Student: The target is Uncultured bacterium extrachromosomal DNA RGI00923.

Target sequence: MIFLYYLSHEIYVNTQNSILCDKIYYLNKIMNGVDLFYAIELPQKFGAEHPLGSVMGRAKYSEGFFFYQGCTVGGTVGKNAKIYYPVLGENVQMFANSSILGRCKVGDNVKIGAGALVKNEDIPSDSIVFGQSPNLIIKHIK

Starting minibinder sequence: MLDKILSRVLERFENSWGSAESEQANPDIVYAIAGEIKPGVKFKDLSLEEKKEVVRRLLKKLQ

A model of the two together, with the target as the first chain:
Amino acid sequence: MIFLYYLSHEIYVNTQNSILCDKIYYLNKIMNGVDLFYAIELPQKFGAEHPLGSVMGRAKYSEGFFFYQGCTVGGTVGKNAKIYYPVLGENVQMFANSSILGRCKVGDNVKIGAGALVKNEDIPSDSIVFGQSPNLIIKHIK
Amino acid sequence: MLDKILSRVLERFENSWGSAESEQANPDIVYAIAGEIKPGVKFKDLSLEEKKEVVRRLLKKLQ
């Protein structure tokens, strides 16, 4: 999964060969069940465990990003049809079936608990998050 | 140009968390192709040139 993303991304940024990049992106989607488009900017240090069903969409990702199965990062439509995208700090971990959608400023060292939905809410650094927006339970962990 | 791209990709992968993980936890087709080149040897244990050959075979399969 990670290798195919790096391969497609490096080909994309160095050659703009979208046909080959599309084939690698589709191969990753078919074989590994992940949606990691080659134009997104994933950090040098990122990882996953059993990442089936995950979609890493347009967002700002930072070092130490980690995710499990069924996770989603992506934009939401806001005021005046403007699309808002998440901004993730360092060492963000997304546990199984969690989501970060839209206008979210997520701090450093944040754990998004399994099944949690963070939508259009900011999360302070050093937190673990449970529940669903707007009724999140946010606990300090450092 | 291709050789430089492959070197770059391999460098990024070697410095990622994915290179240290179990192949079962983070499957990738390059692991299967590695087994075709050197049966019983994991991708991480291949030489740089052998790793590049794995990627060349993958790209050839896509063309």
């Amino acid at each position: 999964m990670i290798f195919l993303y790096y391969l497609s991304h490096e080909i994309y940024v160095n050659t703009q060969n979208s046909i080959l990049c599309d084939k690698i992106y589709y191969l990753n989607k078919i074989m590994n069940g992940v949606d990691l488009f080659y134009a997104i900017e994933l950090p040098q240090k990122f990882g996953a465990e059993h990442p089936l069903g995950s979609v890493m969409g347009r967002a700002k990702y930072s070092e130490g990003f980690f995710f499990y199965q069924g996770c989603t990062v992506g934009g939401t439509v806001g005021k005046n049809a403007k699309i808002y995208y998440p901004v993730l700090g360092e060492n963000v971990q997304m546990f199984a079936n969690s989501s970060i959608l839209g206008r979210c400023k997520v701090g450093d060292n944040v754990k998004i608990g399994a099944g949690a939905l963070v939508k259009n809410e900011d999360i302070p650094s050093d937190s673990i998050v449970f529940g669903q927006s707007p009724n999140l339970i946010i606990k300090h962990i450092k | 140009m291709l050789d430089k791209i492959l070197s770059r990709v391999l460098e990024r992968f070697e410095n990622s968390w994915g290179s240290a993980e179990s192949e079962q936890a983070n499957p990738d087709i390059v692991y299967a192709i590695a087994g075709e080149i050197k049966p019983g040897v994991k991708f991480k244990d291949l030489s740089l040139e052998e790793k590049k050959e794995v990627v060349r075979r993958l790209l050839k399969k896509l063309q």

Tutor: All the structures and binding outcomes we discuss are computed predictions, not measurements.

Student: What is the expected binding outcome of R12->A on the binder?

Tutor: Probably unchanged binding. In the binder's first helix, R12 lies against target Y6, forms a salt bridge with target E10 and hydrogen bonds to target Q44. Alanine keeps only the Y6 contact, which suggests that arginine's polar interactions bring little net benefit. The starting design remains the running best.

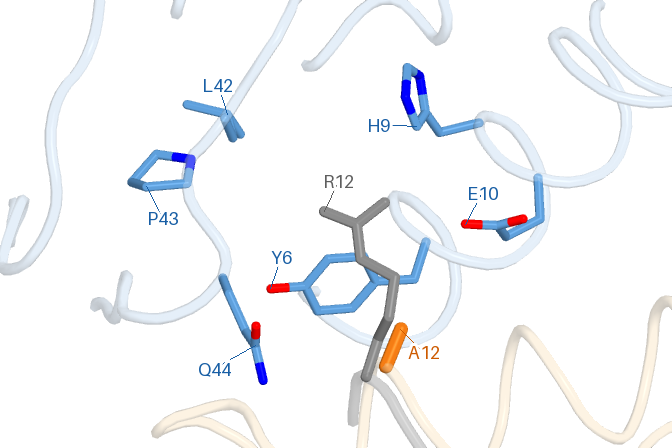
R12->A near target Y6, E10 and Q44, with the old side chain gray, the new one orange and target residues blue. Dashes in these pictures mark polar contacts in a single prediction; only those that persist from model to model count as bonds in the text.

Student: Should I prioritize S16->M + I29->M + L59->I when choosing which binders to make?

Tutor: No, deprioritize it; predicted binding falls. Binder loop residue S16 rests on target Y6, which methionine only grazes. In the second helix, M29 keeps target M31 but trades target L4 for L27, while I59 in the third still meets target L20. Binder R12 and D28 also lose hydrogen bonds. No single mutation can take the blame.

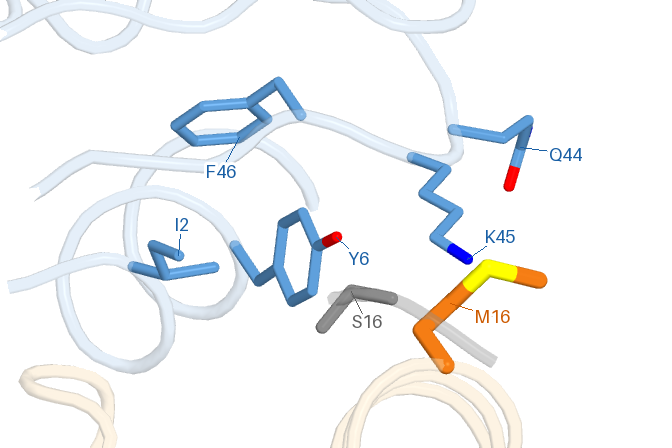
S16->M beside target Y6, Q44 and K45.

Student: Give me a call on F13->W + V30->F + V55->A: keep, cut, or indifferent?

Tutor: Indifferent; modelled binding is about flat. All three positions still touch target F3. The larger W13 and F30 add target I2 and L4 respectively, while the smaller A55 lets go of target L7. Gains and losses may cancel, and the running best stays.

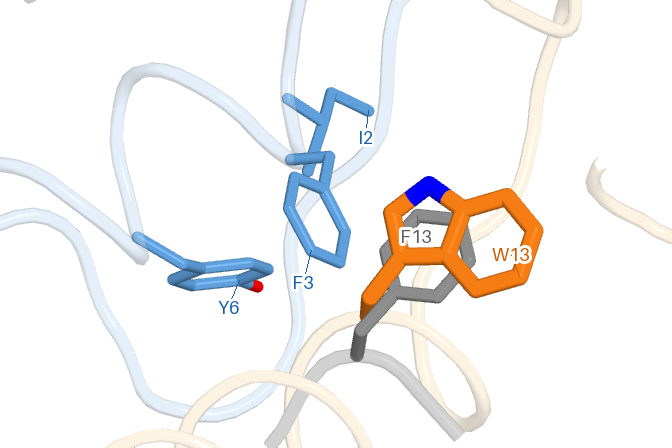
F13->W with target I2, F3 and Y6.

Student: Would the R12->L + I37->L + V55->T variant bind the target weaker than the running best, or stronger?

Tutor: Stronger, the predictions say. Binder L12 lies against target Y6, E10 and Q44, without arginine's salt bridge or hydrogen bonds. Loop position 37 has no lasting target contact either way, and T55 meets target F3 and L7 as valine does. Binder W17 gains a backbone hydrogen bond with target F46. This round cannot divide the credit, and all three mutations enter the running best.

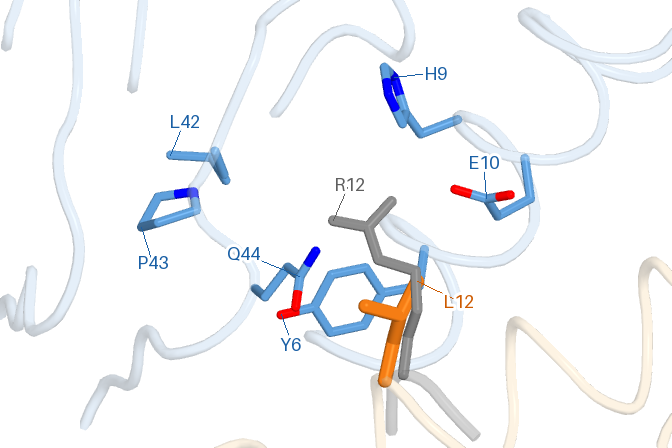
R12->L among target Y6, E10 and Q44.

Student: What binding outcome should I expect from Q63->N?

Tutor: Probably unchanged binding. Q63, the binder's last residue, only brushes target K23, and the shorter asparagine makes no steady contact. There seems to be little to lose, and Q63 stays.

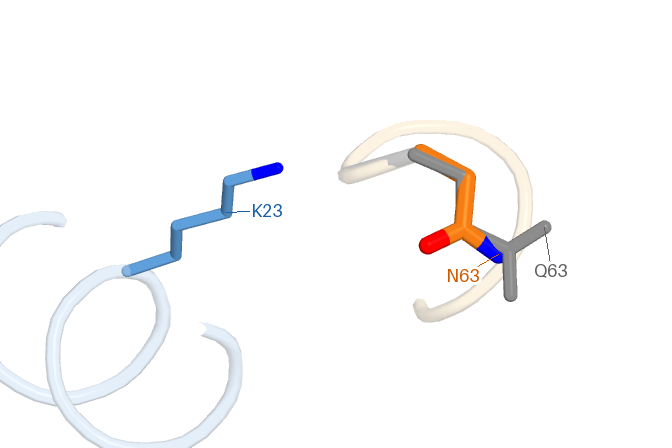
Q63->N near target K23.

Student: Does R8->N deserve priority?

Tutor: No; binding is predicted to fall. R8, in the binder's first helix, lies along target E10, though their salt bridge is absent in the running best. Asparagine hardly reaches E10, so arginine's length, and perhaps its charge near an acidic residue, appears useful.

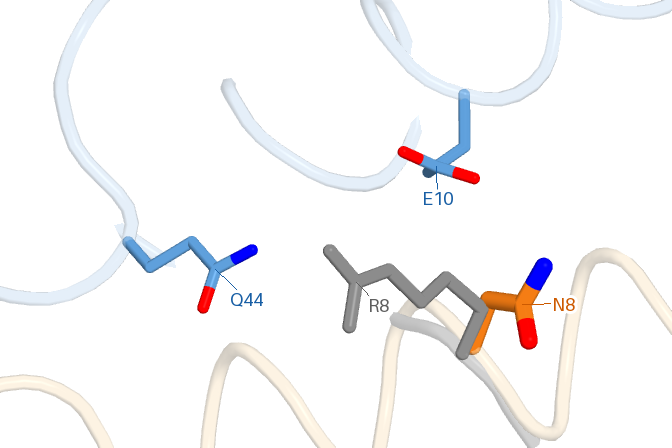
R8->N with target E10 and Q44.

Student: Keep, cut, or indifferent on V9->I?

Tutor: Cut; computed binding worsens. V9, in the first helix, nestles among target F3, Y6, L7 and E10. Isoleucine touches the same residues, while binder I5 loses target E10. The contacts explain little, but the site may be too snug for an extra carbon.

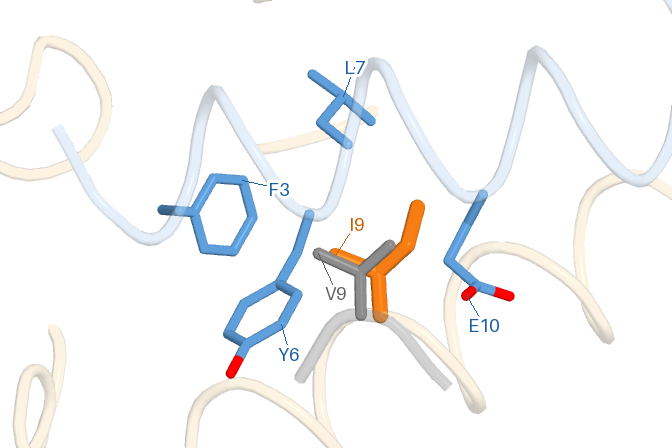
V9->I among target F3, Y6, L7 and E10.

Student: Would P27->L bind weaker than the running best, or stronger?

Tutor: Stronger, most likely, by prediction. Proline in the binder's second helix makes a backbone hydrogen bond with target M1. Leucine instead leans on the ring of target F3, and binder E23 now hydrogen bonds to M1's backbone. Covering an aromatic ring with a hydrophobic side chain plausibly helps, and removing proline may let the helix settle differently. The mutation joins the running best.

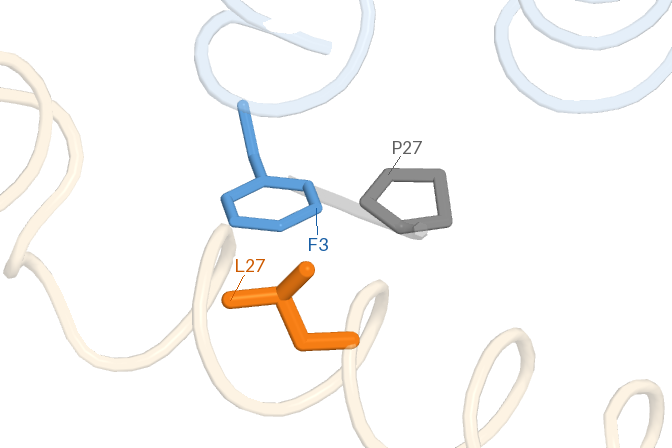
P27->L beside target F3, with the old binder laid onto the new pose.

Student: What is the expected outcome of L62->V?

Tutor: Probably diminished binding. Near the end of the third helix, L62 both touches target K23 and hydrogen bonds to it through the binder's backbone. Valine keeps the touch but loses the bond. It is shorter and less comfortable in helices, which may shift that backbone.

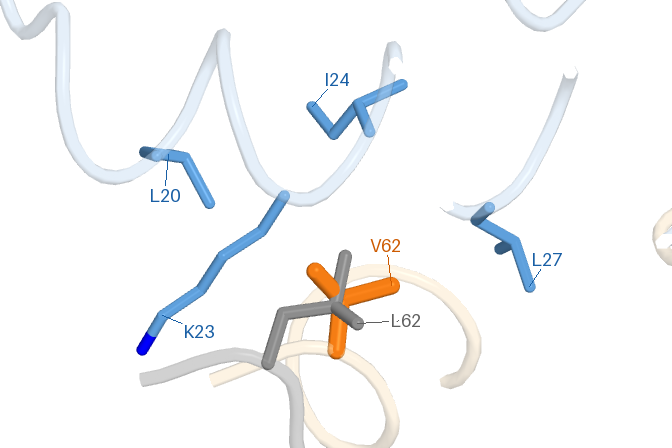
L62->V with target L20, K23, I24 and L27.

Student: Should I prioritize L12->K?

Tutor: No; predicted binding falls sharply. Lysine keeps leucine's contacts with target Y6 and E10 but loses target Q44. Both it and binder R8 form salt bridges with E10, while binder E23 loses its hydrogen bond to target M1. The salt bridges may not repay the cost of drawing a charge partly out of water.

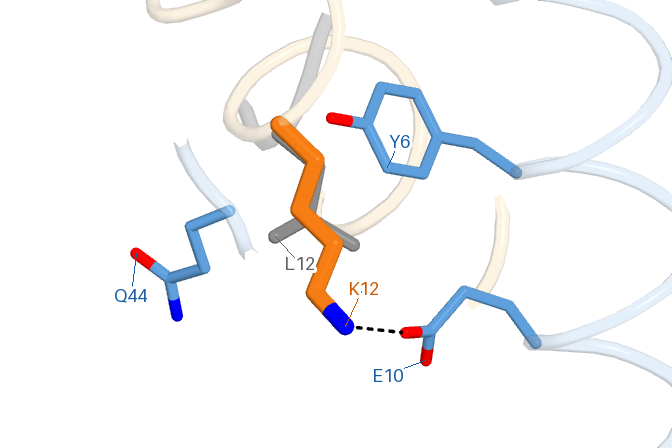
L12->K near target Y6, E10 and Q44.

Student: What is your call on L12->R: keep, cut, or indifferent?

Tutor: Cut; modelled binding worsens greatly. Arginine touches target Y6 and Q44 as leucine does, swaps close packing against target E10 for a salt bridge, and hydrogen bonds to the backbone of target P43. This reversal isolates position 12: in the running best, leucine is strongly preferred to the original residue. As with lysine, positive charge seems a poor fit.

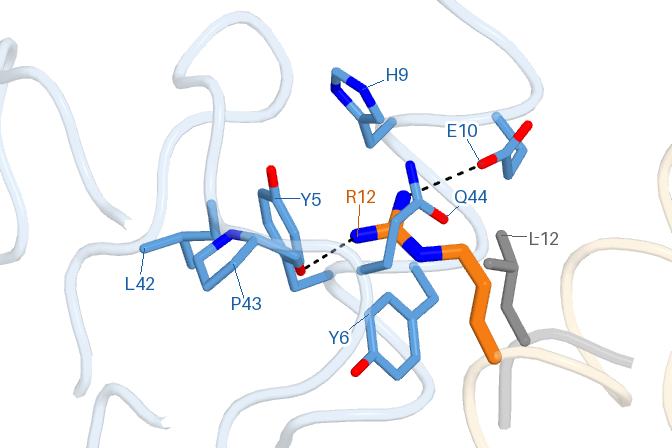
L12->R with target Y6, E10, P43 and Q44.

Student: Would the L6->V variant bind weaker or stronger?

Tutor: Much weaker, in the predictions. Binder L6, in the first helix, only skims target L7, and valine has no steady target contact. That small loss does not explain so large a drop. Leucine may be supporting the binder's own fold.

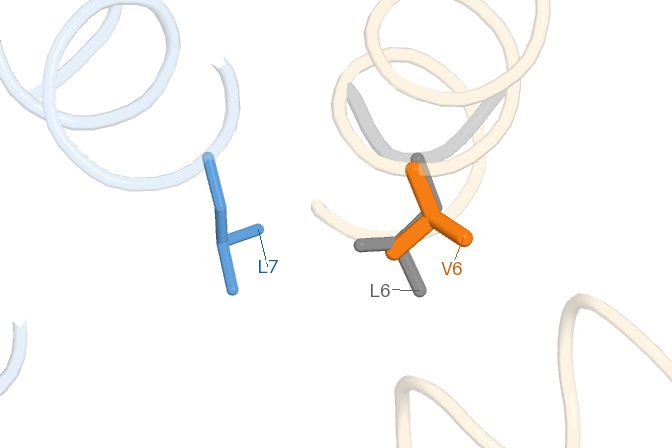
L6->V near target L7.

Student: What do you expect from L58->E?

Tutor: Probably greatly diminished binding. L58, in the third helix, lightly touches the target's L27, while glutamate finds no lasting partner. The nearby target residues L4, L7 and L27 are all hydrophobic, so a likely reason is that they offer nothing to satisfy a negative charge.

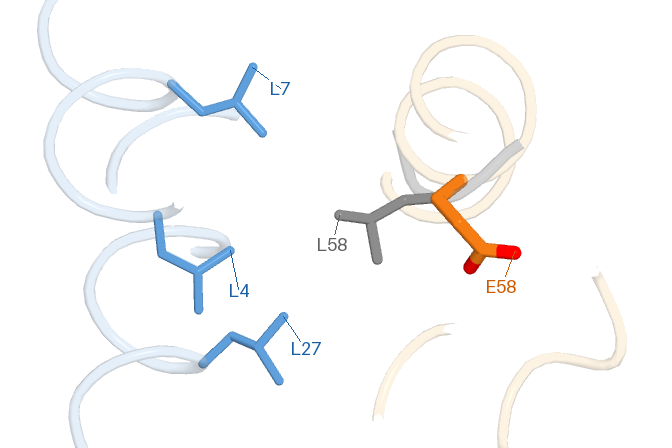
L58->E with target L4, L7 and L27.

Student: Should G18->Y be high on my list to make?

Tutor: No; computed binding drops steeply. This binder loop glycine just grazes target I2, and tyrosine makes no steady contact. Next door, binder W17 loses target K45 and F46. Glycine allows backbone shapes that other residues resist, so it may be needed to position the tryptophan.

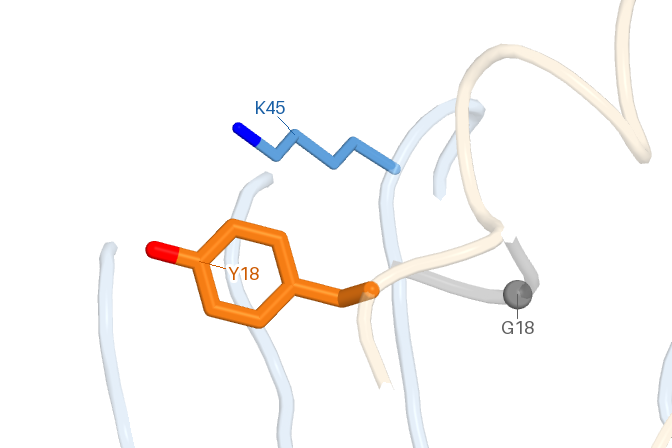
G18->Y near target K45, with the old binder laid onto the new pose.

Student: Give me a call on L12->S + T55->I + Q63->V.

Tutor: Cut; predicted binding worsens. Serine keeps target Y6 and makes a backbone hydrogen bond to target Q44, but gives up leucine's close fit against target E10 and Q44. I55 meets target F3 and L7 as threonine does. Q63 rests on target L20 in the running best, whereas valine scarcely reaches it. Lost packing could be responsible, though this round does not separate the mutations.

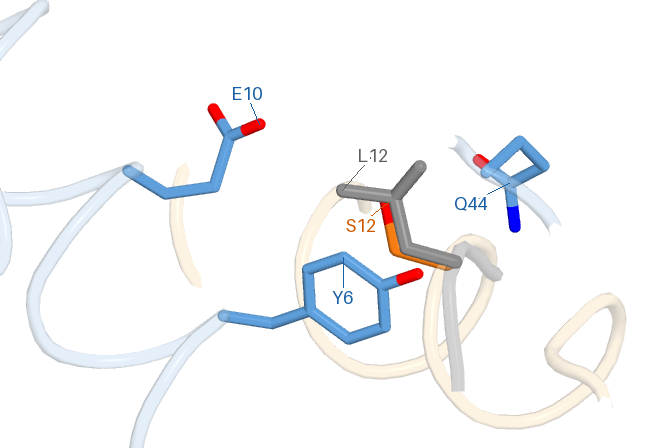
L12->S beside target Y6, E10 and Q44.

Student: Would L58->F bind weaker than the running best, or stronger?

Tutor: Stronger is the prediction. Where leucine only brushes the target's L27, phenylalanine settles against target L4, L7 and L27. A larger nonpolar side chain appears to fill this hydrophobic patch, which also fits glutamate's poor result. The mutation is carried into the running best.

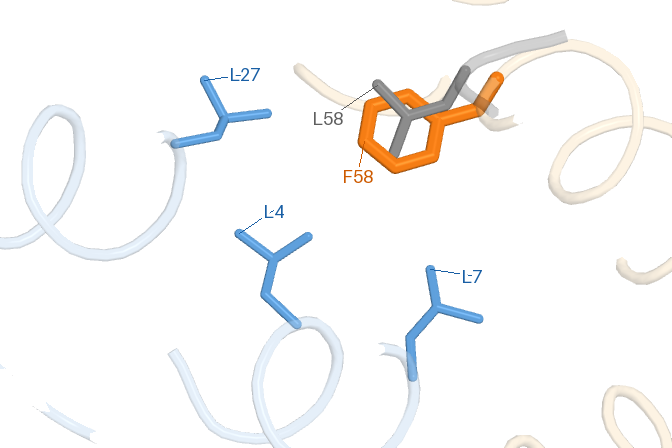
L58->F with target L4, L7 and L27.

Student: What is the expected binding outcome of V9->Y + N15->H + Q63->M?

Tutor: Probably much diminished binding. Y9 meets the same target residues as valine despite its bulk. H15, in the first helix, loses asparagine's backbone hydrogen bond to target K45, and M63 loosens the contact with target L20. Crowding at position 9 would agree with the isoleucine round, but any of the three could contribute.

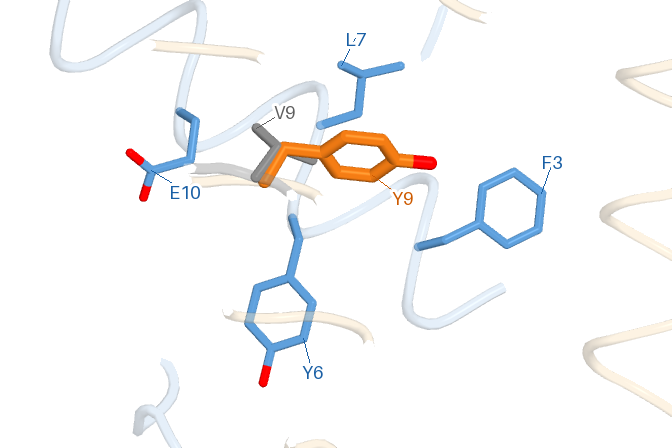
V9->Y among target F3, Y6, L7 and E10.

Student: Is there reason to prioritize L12->Q?

Tutor: No particular reason; predicted binding is about unchanged. Glutamine stays against target Y6 and replaces leucine's packing against target E10 and Q44 with a hydrogen bond to E10. An uncharged side chain of similar size seems sufficient, even a polar one. L12 stays.

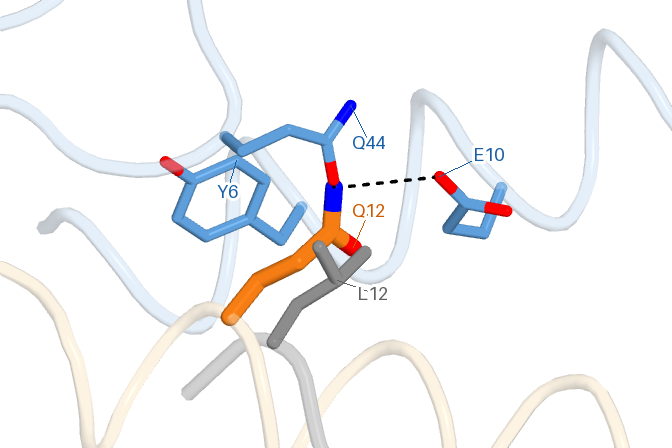
L12->Q near target Y6, E10 and Q44.

Student: Which design comes out best overall?

Tutor: The one carrying R12->L + P27->L + I37->L + V55->T + L58->F. It is predicted to bind far better than the start, and its interface is modelled with confidence.

Final sequence: MLDKILSRVLELFENSWGSAESEQANLDIVYAIAGELKPGVKFKDLSLEEKKEVTRRFLKKLQ

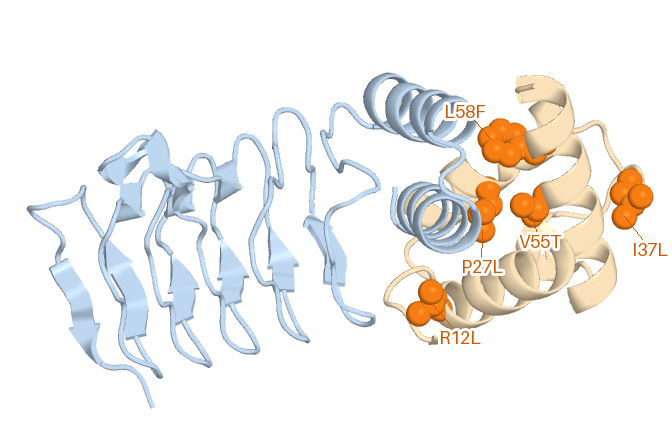
The whole final complex, with the target pale blue, the binder pale orange and the side chains that differ from the start as orange spheres.

Student: What does this target want from a binder?

Tutor: The predictions favor nonpolar cover for its hydrophobic helical surface. The clearest gains are leucine at binder position 27, against target F3, and phenylalanine at 58, against target L4, L7 and L27. Binder I5, F13 and L59 extend that cover, and W17 lies against target F46 and F66, though no round tests these four individually.

Around target Y6 and E10, the predictions favor a compact valine at binder position 9 and a medium-sized, uncharged residue at 12, either leucine or glutamine. They also favor keeping the long R8 beside target E10, L62 beside target K23, and both L6 and G18, which hardly touch the target but may shape the binder.

They disfavor negative charge at 58, extra bulk at 9, tyrosine in place of the loop glycine, and positive charge at 12, even when it makes a salt bridge.